The binder covers a patch of phytanoyl-CoA dioxygenase from Bacillales made up of one face of a helix, the loop that follows it, and neighbouring loops beside a strand. Every structure and every effect on binding described here comes from computation, with no experiment behind it.

Target sequence: MQLTFDQKKQLLEDGYVKVPGVVPKIMVQEAMKAINYAIGQGIPAERGGLRPYQKLESQEVISNLINKTPAKDLLDSLLGEGMYHEINYGQVEPRFPEYVENPPQDHGAHIDGVLHLHEGTLDNFTALFGIILSDQTEPNRGNFTVYPGTHRAYADYFQEHGPEVLFQEEAFQTLKRSPNVPLPEPVQIVGEPGDLIITHYQLVHAGGTNSSDKIRYSCYYRIDHKDRKENWQTPLVDLWHHWSGMQSFSIG

Starting binder: SFKEKLKNSGEALTLEEFFEFIFEKFSEDDKKEQKEGLLYFFKKFPKSLRKKFRKFLKKKGFFDF

The two are predicted to dock like this:
């Protein structure tokens, strides 16, 4: 499976694309059963406290939603087969209903990853993949919410200020807490269980409000290209540098 | 049982179903050991959800947190 021309165009221009029906419904059901079981085990008794789903996040029932589905073919097509680190972890992200009369539209716009230097390199990643597990066919169901084009706005920011801005404590704390680029109108991504969301790392996004009576279920996977750490500065400006499947498209 | 139904369910839980599932596990012997872990999980809830959680515990005859 590969992205169509229009899907690649949307990914390039808007920084995201939704691909319908990537994960078979039986795999979605098995993941949902595992998440419900993990939540239902109550609070772990281990020292230091753990999230009820923390052990699940590294299990194959979660990683196989990427590794054993057409999502793997999409990854190989976009980043190159064998060119990204093994996917053995997925963030299980239940979003609980909120009982407020006028809930907020989102829960804080941000870019993912710890925006700090670790051993002289940025501790970020290349792509975010999201699997929709629960019914999110309507807005305000805790939908993954994006700010289209902000990946390019951040490329302009880093072009203007240089990557060295990340060494400055004030800039780092600002980027960590809130976006410092203009934000367009957000888009709540609607989809069915088994749909895949692909975003560029540098796309501003948020978790949406859940005004329903049901928990929203999704999984998120941080995809890291093997060359990113050594060449971390280049993709801040040249967004598609490590996306071999986007190179010919982005030049034209 | 309710727990057994949820173990086999691939469906999204309502908030009430979630609370009933979590508190089916409490026994008198386990309550003290579970309290610290429950408070940790409780801190992860939004403020409005925490109010619902306390109300649910009162409704089920558990102690206030």
């Amino acid at each position: 499976m590969q992205l169509t021309f229009d899907q690649k165009k949307q990914l390039l221009e808007d920084g995201y694309v939704k691909v319908p029906g990537v994960v078979p419904k039986i795999m979605v059901q098995e993941a949902m059963k595992a998440i419900n079981y993990a939540i239902g085990q109550g609070i772990p008794a281990e020292r230091g406290g753990l999230r009820p789903y923390q052990k699940l996040e590294s299990q194959e029932v979660i990683s196989n939603l990427i590794n054993k589905t057409p999502a793997k073919d999409l990854l190989d097509s976009l980043l190159g087969e064998g060119m990204y680190h093994e996917i053995n972890y997925g963030q299980v992200e239940p979003r609980f209903p909120e009982y407020v009369e006028n809930p907020p539209q989102d829960h804080g716009a941000h870019i993912d990853g710890v925006l700090h230097l670790h051993e002289g390199t940025l501790d970020n990643f290349t792509a975010l993949f999201g699997i929709i597990l629960s019914d999110q066919t309507e807005p305000n169901r805790g939908n993954f919410t994006v700010y289209p084009g902000t990946h390019r706005a951040y490329a302009d920011y880093f072009q203007e200020h240089g990557p060295e801005v990340l060494f400055q404590e004030e800039a780092f704390q600002t980027l960590k807490r809130s976006p410092n680029v203009p934000l367009p109108e957000p888009v709540q991504i609607v989809g069915e269980p088994g749909d895949l969301i692909i975003t560029h790392y540098q796309l501003v996004h948020a978790g949406g409000t859940n005004s329903s009576d049901k928990i929203r279920y999704s999984c998120y996977y941080r995809i890291d290209h093997k060359d990113r750490k050594e060449n971390w500065q280049t993709p801040l400006v040249d967004l598609w540098h490590h996306w071999s499947g986007m190179q010919s498209f982005s030049i034209g | 049982s309710f727990k057994e139904k949820l173990k086999n369910s691939g469906e999204a839980l309502t908030l009430e179903e979630f609370f009933e599932f979590i508190f089916e596990k409490f026994s008198e012997d386990d309550k003290k050991e579970q309290k610290e872990g429950l408070l940790y999980f409780f801190k992860k809830f939004p403020k409005s959800l925490r109010k619902k959680f306390r109300k649910f515990l009162k409704k089920k005859g558990f102690f206030d947190f």

All swaps are in the four-helix binder, and each design is made from the running best and compared with it.

Problem. What do L13D in the first loop, L15R in helix 2 and G37Y in helix 3 do to the starting binder?

Solution. The modelled interface deteriorates sharply, leaving no reliable pose. Binder Leu13 had rested on target Asn36, with backbone hydrogen bonds to Ile215 and Tyr217. Binder Leu15 had lain against target Pro97 and bonded to the Asp213 backbone, while binder Gly37 only grazed the target. Charges at two packed positions may be costly, since burying them strips away water.

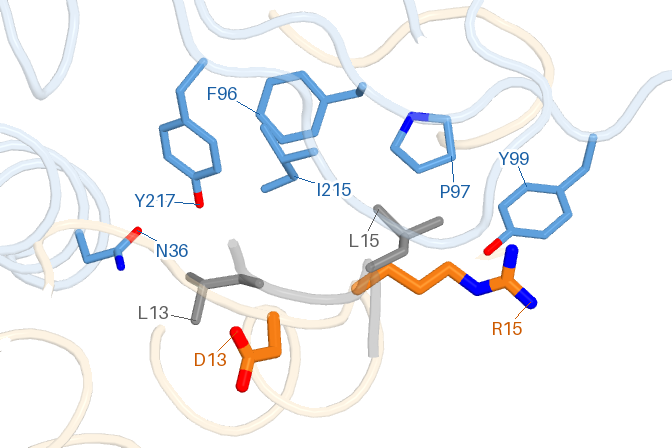
L13D and L15R laid onto the earlier pose near target Asn36, Pro97 and Ile215, with old side chains gray, new ones orange and target residues blue. Dashes in these pictures mark polar contacts in a single prediction; the text follows the consensus of the predictions, so the two can differ.

Problem. How does the binder fare with L13F, plus K25N in helix 2 and L38M in helix 3?

Solution. It comes out behind in the prediction, with an uncertain placement. Phenylalanine keeps position 13 hydrophobic but may fit poorly beside target Asn36. Asparagine is shorter than binder Lys25, which reached the backbone of target Gln41. Binder Leu38 had hardly any contact.

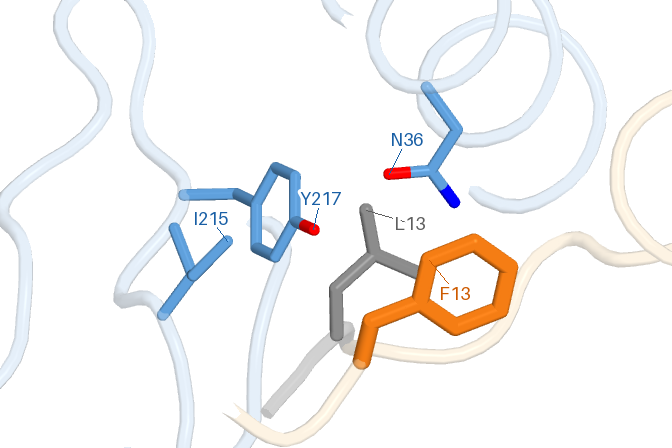
L13F beside target Asn36, Ile215 and Tyr217.

Problem. What follows from combining L13T, L15Y and K25L?

Solution. Predicted affinity falls steeply, and no dependable pose emerges. Threonine offers less nonpolar surface to target Asn36, tyrosine adds bulk by Pro97, and leucine's side chain cannot hydrogen-bond to Gln41. Any of these could contribute.

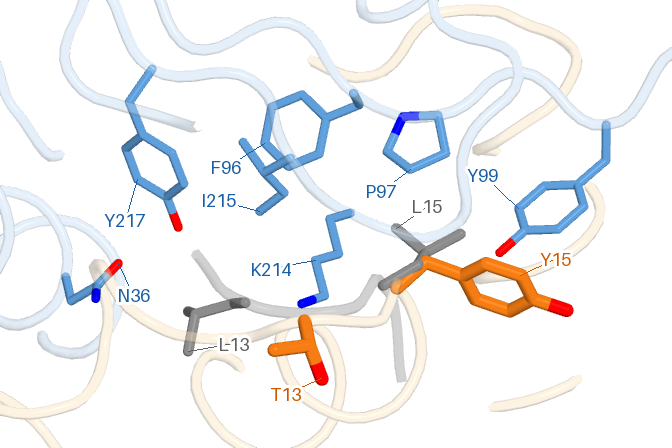
L13T and L15Y laid onto the earlier pose near target Asn36, Pro97 and Ile215.

Problem. Take A12L in the first loop, L15H, and F45Y in the loop after helix 3. What happens?

Solution. The set is predicted to be strongly deleterious. Binder Ala12 had sat against target Lys214 and Tyr217, Leu15 against Pro97, and Phe45 against Phe96. The last two swaps bring polar groups to nonpolar contacts, a possible penalty, though no pose is firm enough to check.

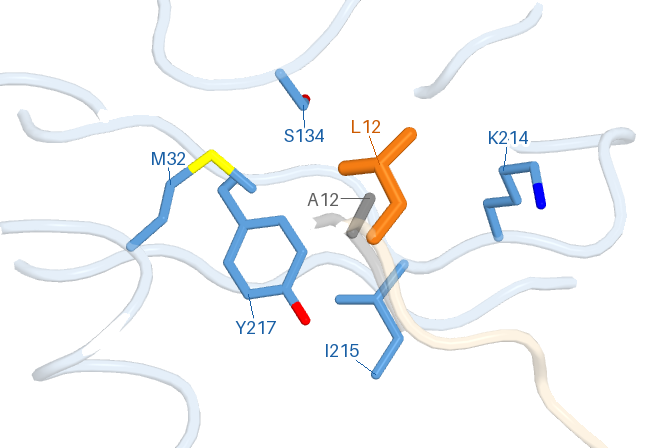
A12L among target Met32, Ser134, Lys214 and Tyr217.

Problem. What is the effect of Y40K in helix 3 with K52Y in helix 4?

Solution. Predicted affinity rises, and this becomes the running best. Binder Tyr40 only brushed target Gly49, and the lysine replacing it has no lasting contact. Binder Tyr52 lies against target Tyr99, as Lys52 did. An aromatic ring plausibly gives that tyrosine a broader partner, although the two swaps are not tested apart.

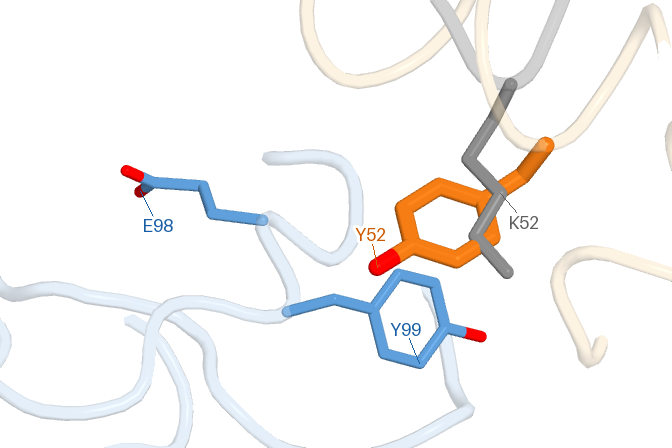
K52Y next to target Glu98 and Tyr99.

Problem. How do A12L, F18E in helix 2 and K44F in helix 3 perform together?

Solution. The design comes out far behind in the prediction and has no trustworthy pose. Binder Phe18 had nestled among target Ile39, Phe96 and Ile215, a hydrophobic cluster likely to suit glutamate badly. The contacts of binder Ala12 with target Lys214 and Tyr217, and of binder Lys44 with target Ile43, are altered too, so the cause remains open.

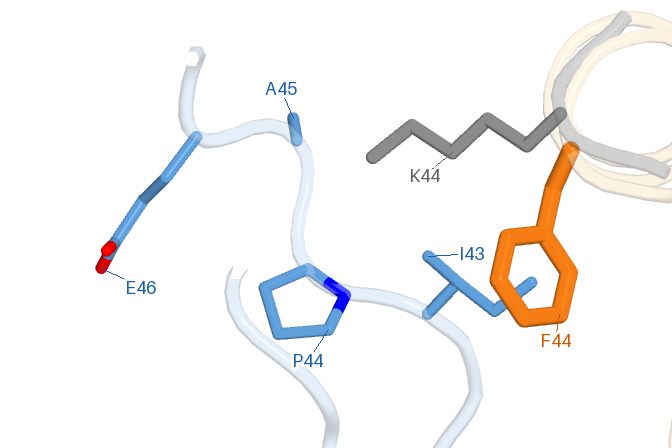
K44F laid onto the earlier pose near target Ile43, Pro44, Ala45 and Glu46.

Problem. What comes of pairing K25Q with L49K in helix 4?

Solution. The modelled interface deteriorates, and the binder shifts. Its residue 25 now bonds to the backbone of target Gly40 instead of Gln41, and its residue 49 leaves target Phe96 for Glu98. Binder Lys40 picks up target Gly48. Placing lysine near an acid apparently fails to make up for the lost hydrophobic packing.

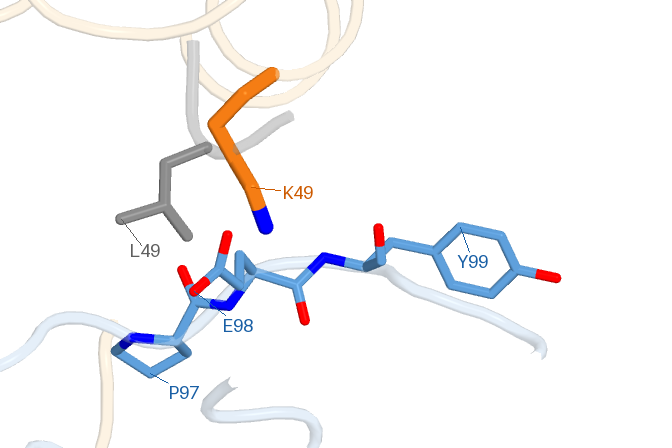
L49K near target Pro97, Glu98 and Tyr99, with the old binder laid onto the new pose.

Problem. Both L13V and I22V, the latter in helix 2, shorten a hydrophobic side chain. What results?

Solution. Predicted affinity falls. Binder Val13 keeps the backbone bond to target Ile215 and packs there, but loses Asn36 and the bond to Tyr217. Binder Leu6 gains target Asn36, while Phe18 loses Ile215. Position 22 had only skimmed target Gly42, so the likelier cause is valine's shorter, branched shape at 13.

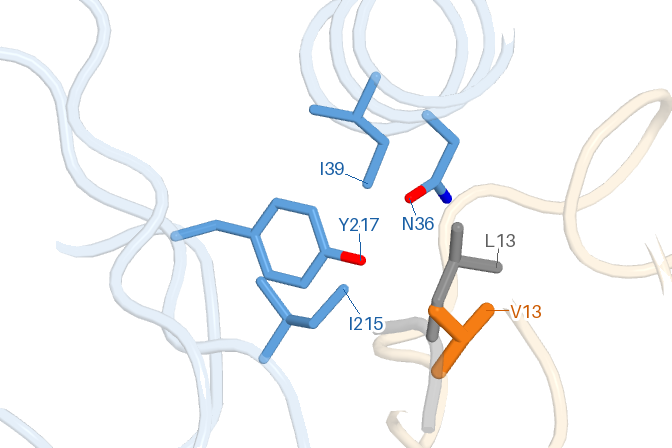
L13V among target Asn36, Ile39, Ile215 and Tyr217.

Problem. Where does T14Y in the first loop, combined with K44L, leave the binder?

Solution. It comes out behind in the prediction. Binder Tyr14 keeps threonine's contact with target Asp213 and adds Lys214. Binder Leu44 stays on target Ile43, and Leu6 gains Asn36. These contacts do not explain the decline.

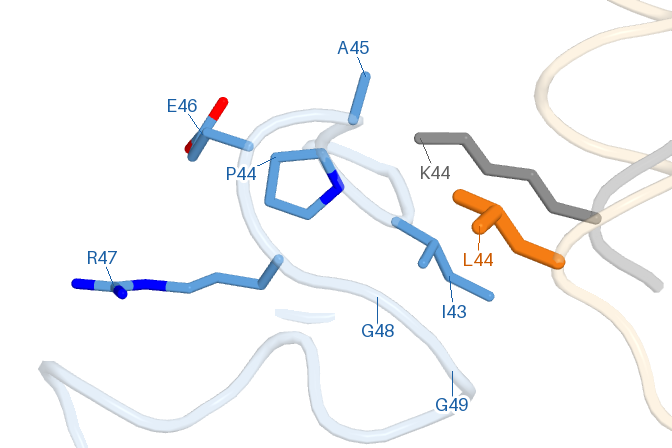
K44L along the target loop from Ile43 to Gly49.

Problem. What do A12G, L13M and F45W do as a group?

Solution. The modelled interface deteriorates greatly, and the pose becomes unreliable. Glycine removes the methyl group that met target Lys214 and Tyr217, methionine changes the fit at Asn36, and tryptophan enlarges a ring that lay on Ile43. The first two may make the binder loop too flexible to hold its backbone bonds.

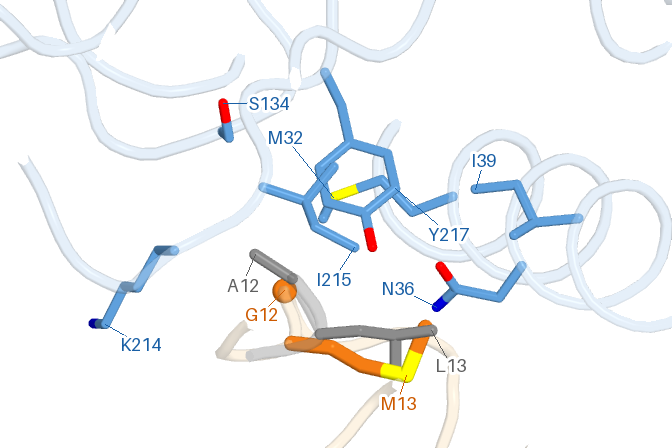
L13M and A12G near target Asn36, Lys214, Ile215 and Tyr217.

Problem. How does the binder respond to S9R and A12N in the first loop, with F21V in helix 2?

Solution. The combination is predicted to be beneficial and becomes the running best. Binder Asn12 retains target Lys214 and Tyr217, reaches Met32 and Ser134, and hydrogen-bonds to the Ile215 backbone. Binder Arg9 keeps serine's backbone bond to target Asn36, which Leu6 now also touches. Binder Val21 settles on target Gly40, where Phe21 had no stable contact in the preceding best. Asparagine's amide looks well matched to the target backbone, but all three swaps share the credit.

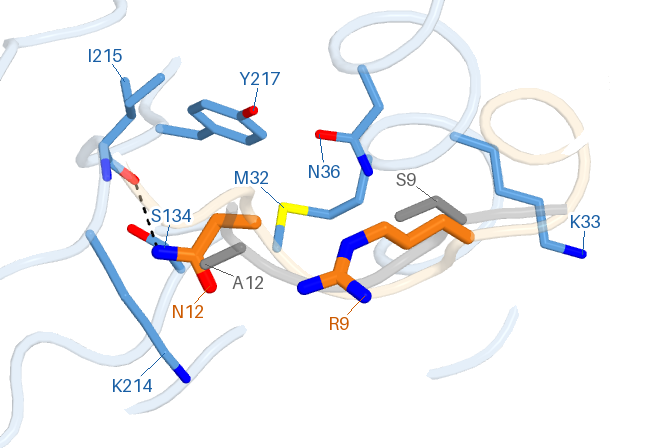
A12N and S9R near target Met32, Asn36, Ser134, Ile215 and Tyr217.

Problem. What happens with F18V and, in the loop after helix 3, P46N?

Solution. Predicted affinity drops. Binder Val18 still meets target Phe96 and Ile215 but no longer Ile39, suggesting that it is too small to span the cluster. Binder Asn46 gives up proline's contact with target Glu46, and Leu6 loses Asn36. A new bond from binder Ser48 to the target Tyr99 backbone does not rescue the design.

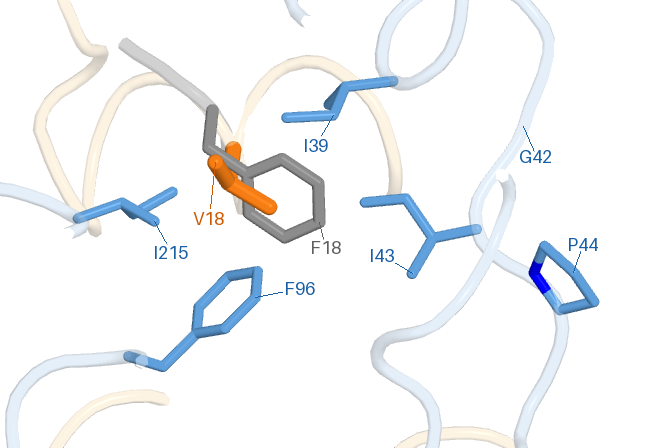
F18V among target Ile39, Phe96 and Ile215.

Problem. What is the outcome of L6M in helix 1, L13H and Y52D?

Solution. These swaps are predicted to be highly deleterious, and no credible pose remains. Binder Leu6 had covered target Asn36 and Tyr37, and Leu13 had packed on Asn36. Binder Tyr52 had met target Glu98 and Tyr99, bonding to the latter's backbone. Aspartate lacks the ring and may be repelled by Glu98, while histidine makes position 13 more polar.

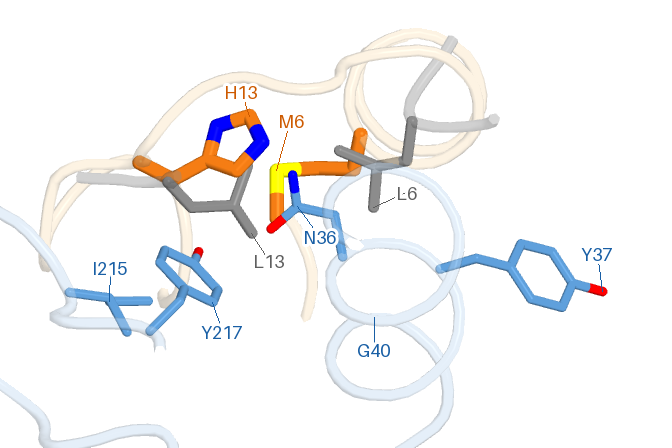
L13H and L6M near target Asn36, Tyr37, Ile215 and Tyr217.

Problem. How do R9Y, L13Q and V21I fare?

Solution. Predicted affinity falls a long way, with no settled pose. Binder Arg9 held target Asn36 through its backbone, which tyrosine could in principle also do, and isoleucine adds just one carbon over target Gly40. Glutamine at 13 is the leading suspect, given how other designs lacking that leucine have fared.

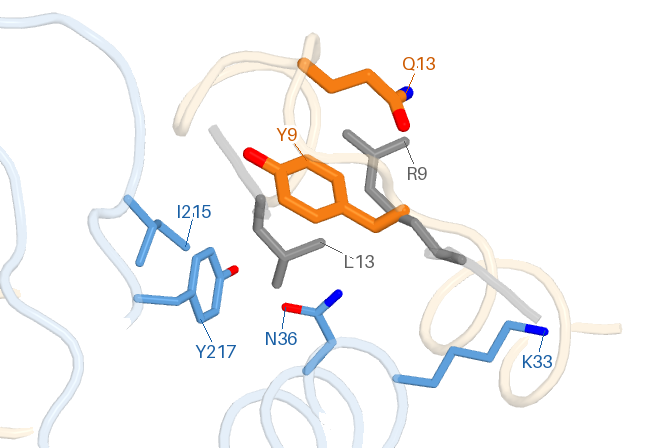
R9Y and L13Q near target Lys33, Asn36, Ile215 and Tyr217.

Problem. What do N12W, V21S and I22Q bring?

Solution. The design lands far behind in the prediction. Binder Trp12 still touches target Ser134, Lys214 and Tyr217 but loses Met32 and the bond to Ile215. Binder Ser21 scarcely reaches target Gly40, and Gln22 trades packing on Gly40 and Ile43 for bonds to the Ile39 and Gly42 backbones. Binder Leu13 gains target Ile215, but Thr14 loses Asp213 and Lys214, and Leu15 loses Phe96. The large ring may be unseating the loop.

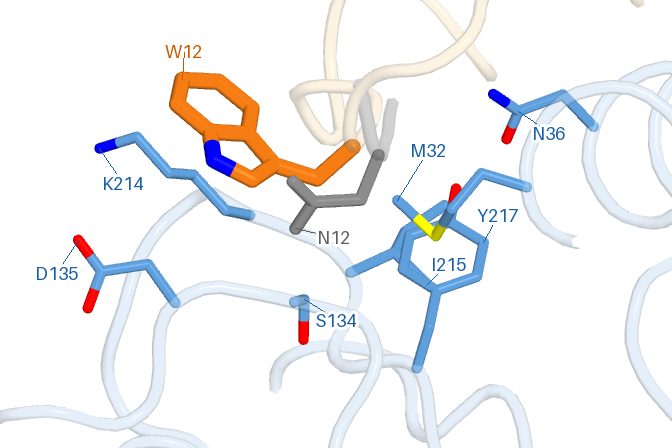
N12W among target Met32, Ser134, Lys214, Ile215 and Tyr217.

Problem. What results from K3Q in helix 1, G10A in the first loop and F41Q in helix 3?

Solution. The modelled interface improves, giving a new running best. Binder residues 3 and 10 had been only marginally in contact. Now Gln3 hydrogen-bonds to target Gln41 and the Gly40 backbone, and Ala10 rests on target Gln29 and Lys33. Binder Gln41 exchanges packing on target Ile43 for a bond to its backbone and contact with Gly42. Binder Lys25 bonds to target Gln41, though Leu15 loses Phe96. The amides probably suit the exposed backbone here, but no swap is isolated.

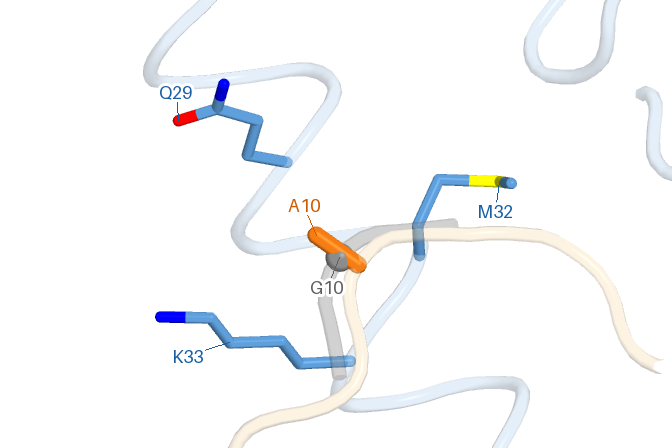
G10A beside target Gln29, Met32 and Lys33.

Problem. What is the effect of T14S, F18L and Y52K?

Solution. The modelled interface deteriorates severely. Binder Ser14 barely reaches target Asp213 and Lys214, Leu18 keeps Ile39 and Ile215 but loses Phe96, and Lys52 leaves Tyr99 to bond with the Pro97 backbone. Binder Gln3, Asn12 and Leu13 also lose their links to target Gln41, Met32 and Ile39, respectively. Removing two rings and a methyl group seems to loosen the whole fit.

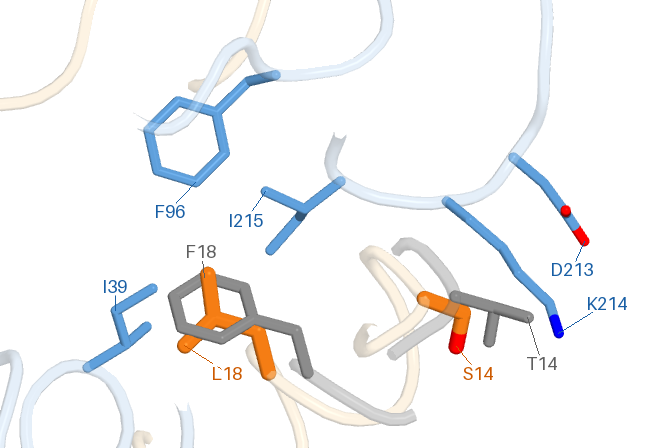
F18L and T14S near target Ile39, Phe96, Asp213, Lys214 and Ile215.

Problem. What happens when T14S accompanies K44N and L49Q?

Solution. The set is predicted to be deleterious. Binder Ser14 again makes only faint contact. Binder Asn44 retains target Ile43 and adds Pro44 and Ala45, while Gln49 stays on Phe96 and bonds to the Pro97 backbone. Elsewhere, binder Gln3 trades its bond to target Gly40 for packing on Tyr37, Phe18 gains Ile43, Leu15 loses Tyr99, and Lys25 loses its bond to Gln41. The gains apparently do not offset the losses.

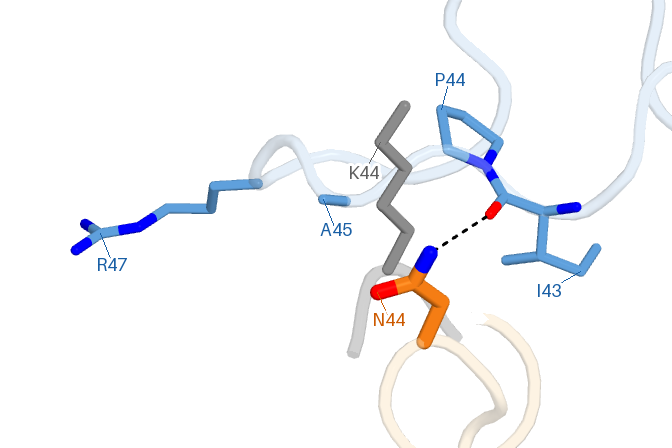
K44N beside target Ile43, Pro44, Ala45 and Arg47.

The overall best carries Y40K and K52Y, then S9R, A12N and F21V, then K3Q, G10A and F41Q. It comes out far ahead of the start in the prediction, with a confidently modelled interface.

Final binder: SFQEKLKNRAENLTLEEFFEVIFEKFSEDDKKEQKEGLLKQFKKFPKSLRKYFRKFLKKKGFFDF

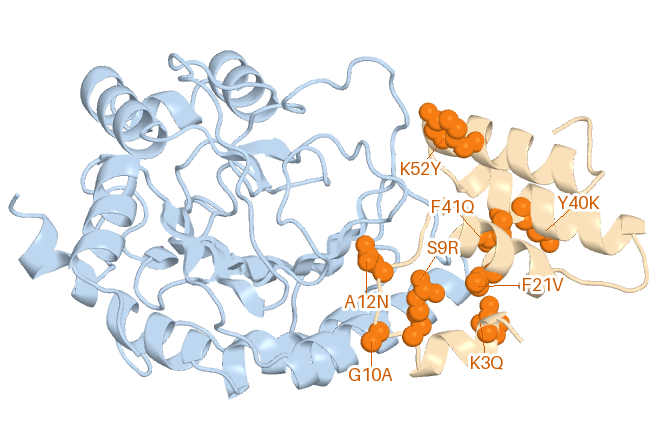
The whole final complex, with the target pale blue, the binder pale orange and side chains that differ from the start as orange spheres.

The predictions favor a binder whose residues 9 to 15 lie along target Asn36 and the Asp213 to Tyr217 stretch, held by backbone hydrogen bonds. Within that segment they favor alanine at 10, asparagine at 12, threonine at 14, and leucine at 13 and 15. Every design replacing either leucine falls behind, even with another hydrophobic residue at 13, although each includes other swaps.

Beside this segment, the preferred binder has Phe18 spanning target Ile39, Phe96 and Ile215, Leu49 on Phe96, Tyr52 on Tyr99, and compact Val21 over Gly40. Around target Gly40 to Ile43, the models favor hydrogen-bonding side chains: binder Gln3, Lys25, Gln41 and Lys44. They argue against charged or polar replacements at binder positions 13, 15, 18 and 49, smaller side chains at 14 and 18, and losing the ring at 52.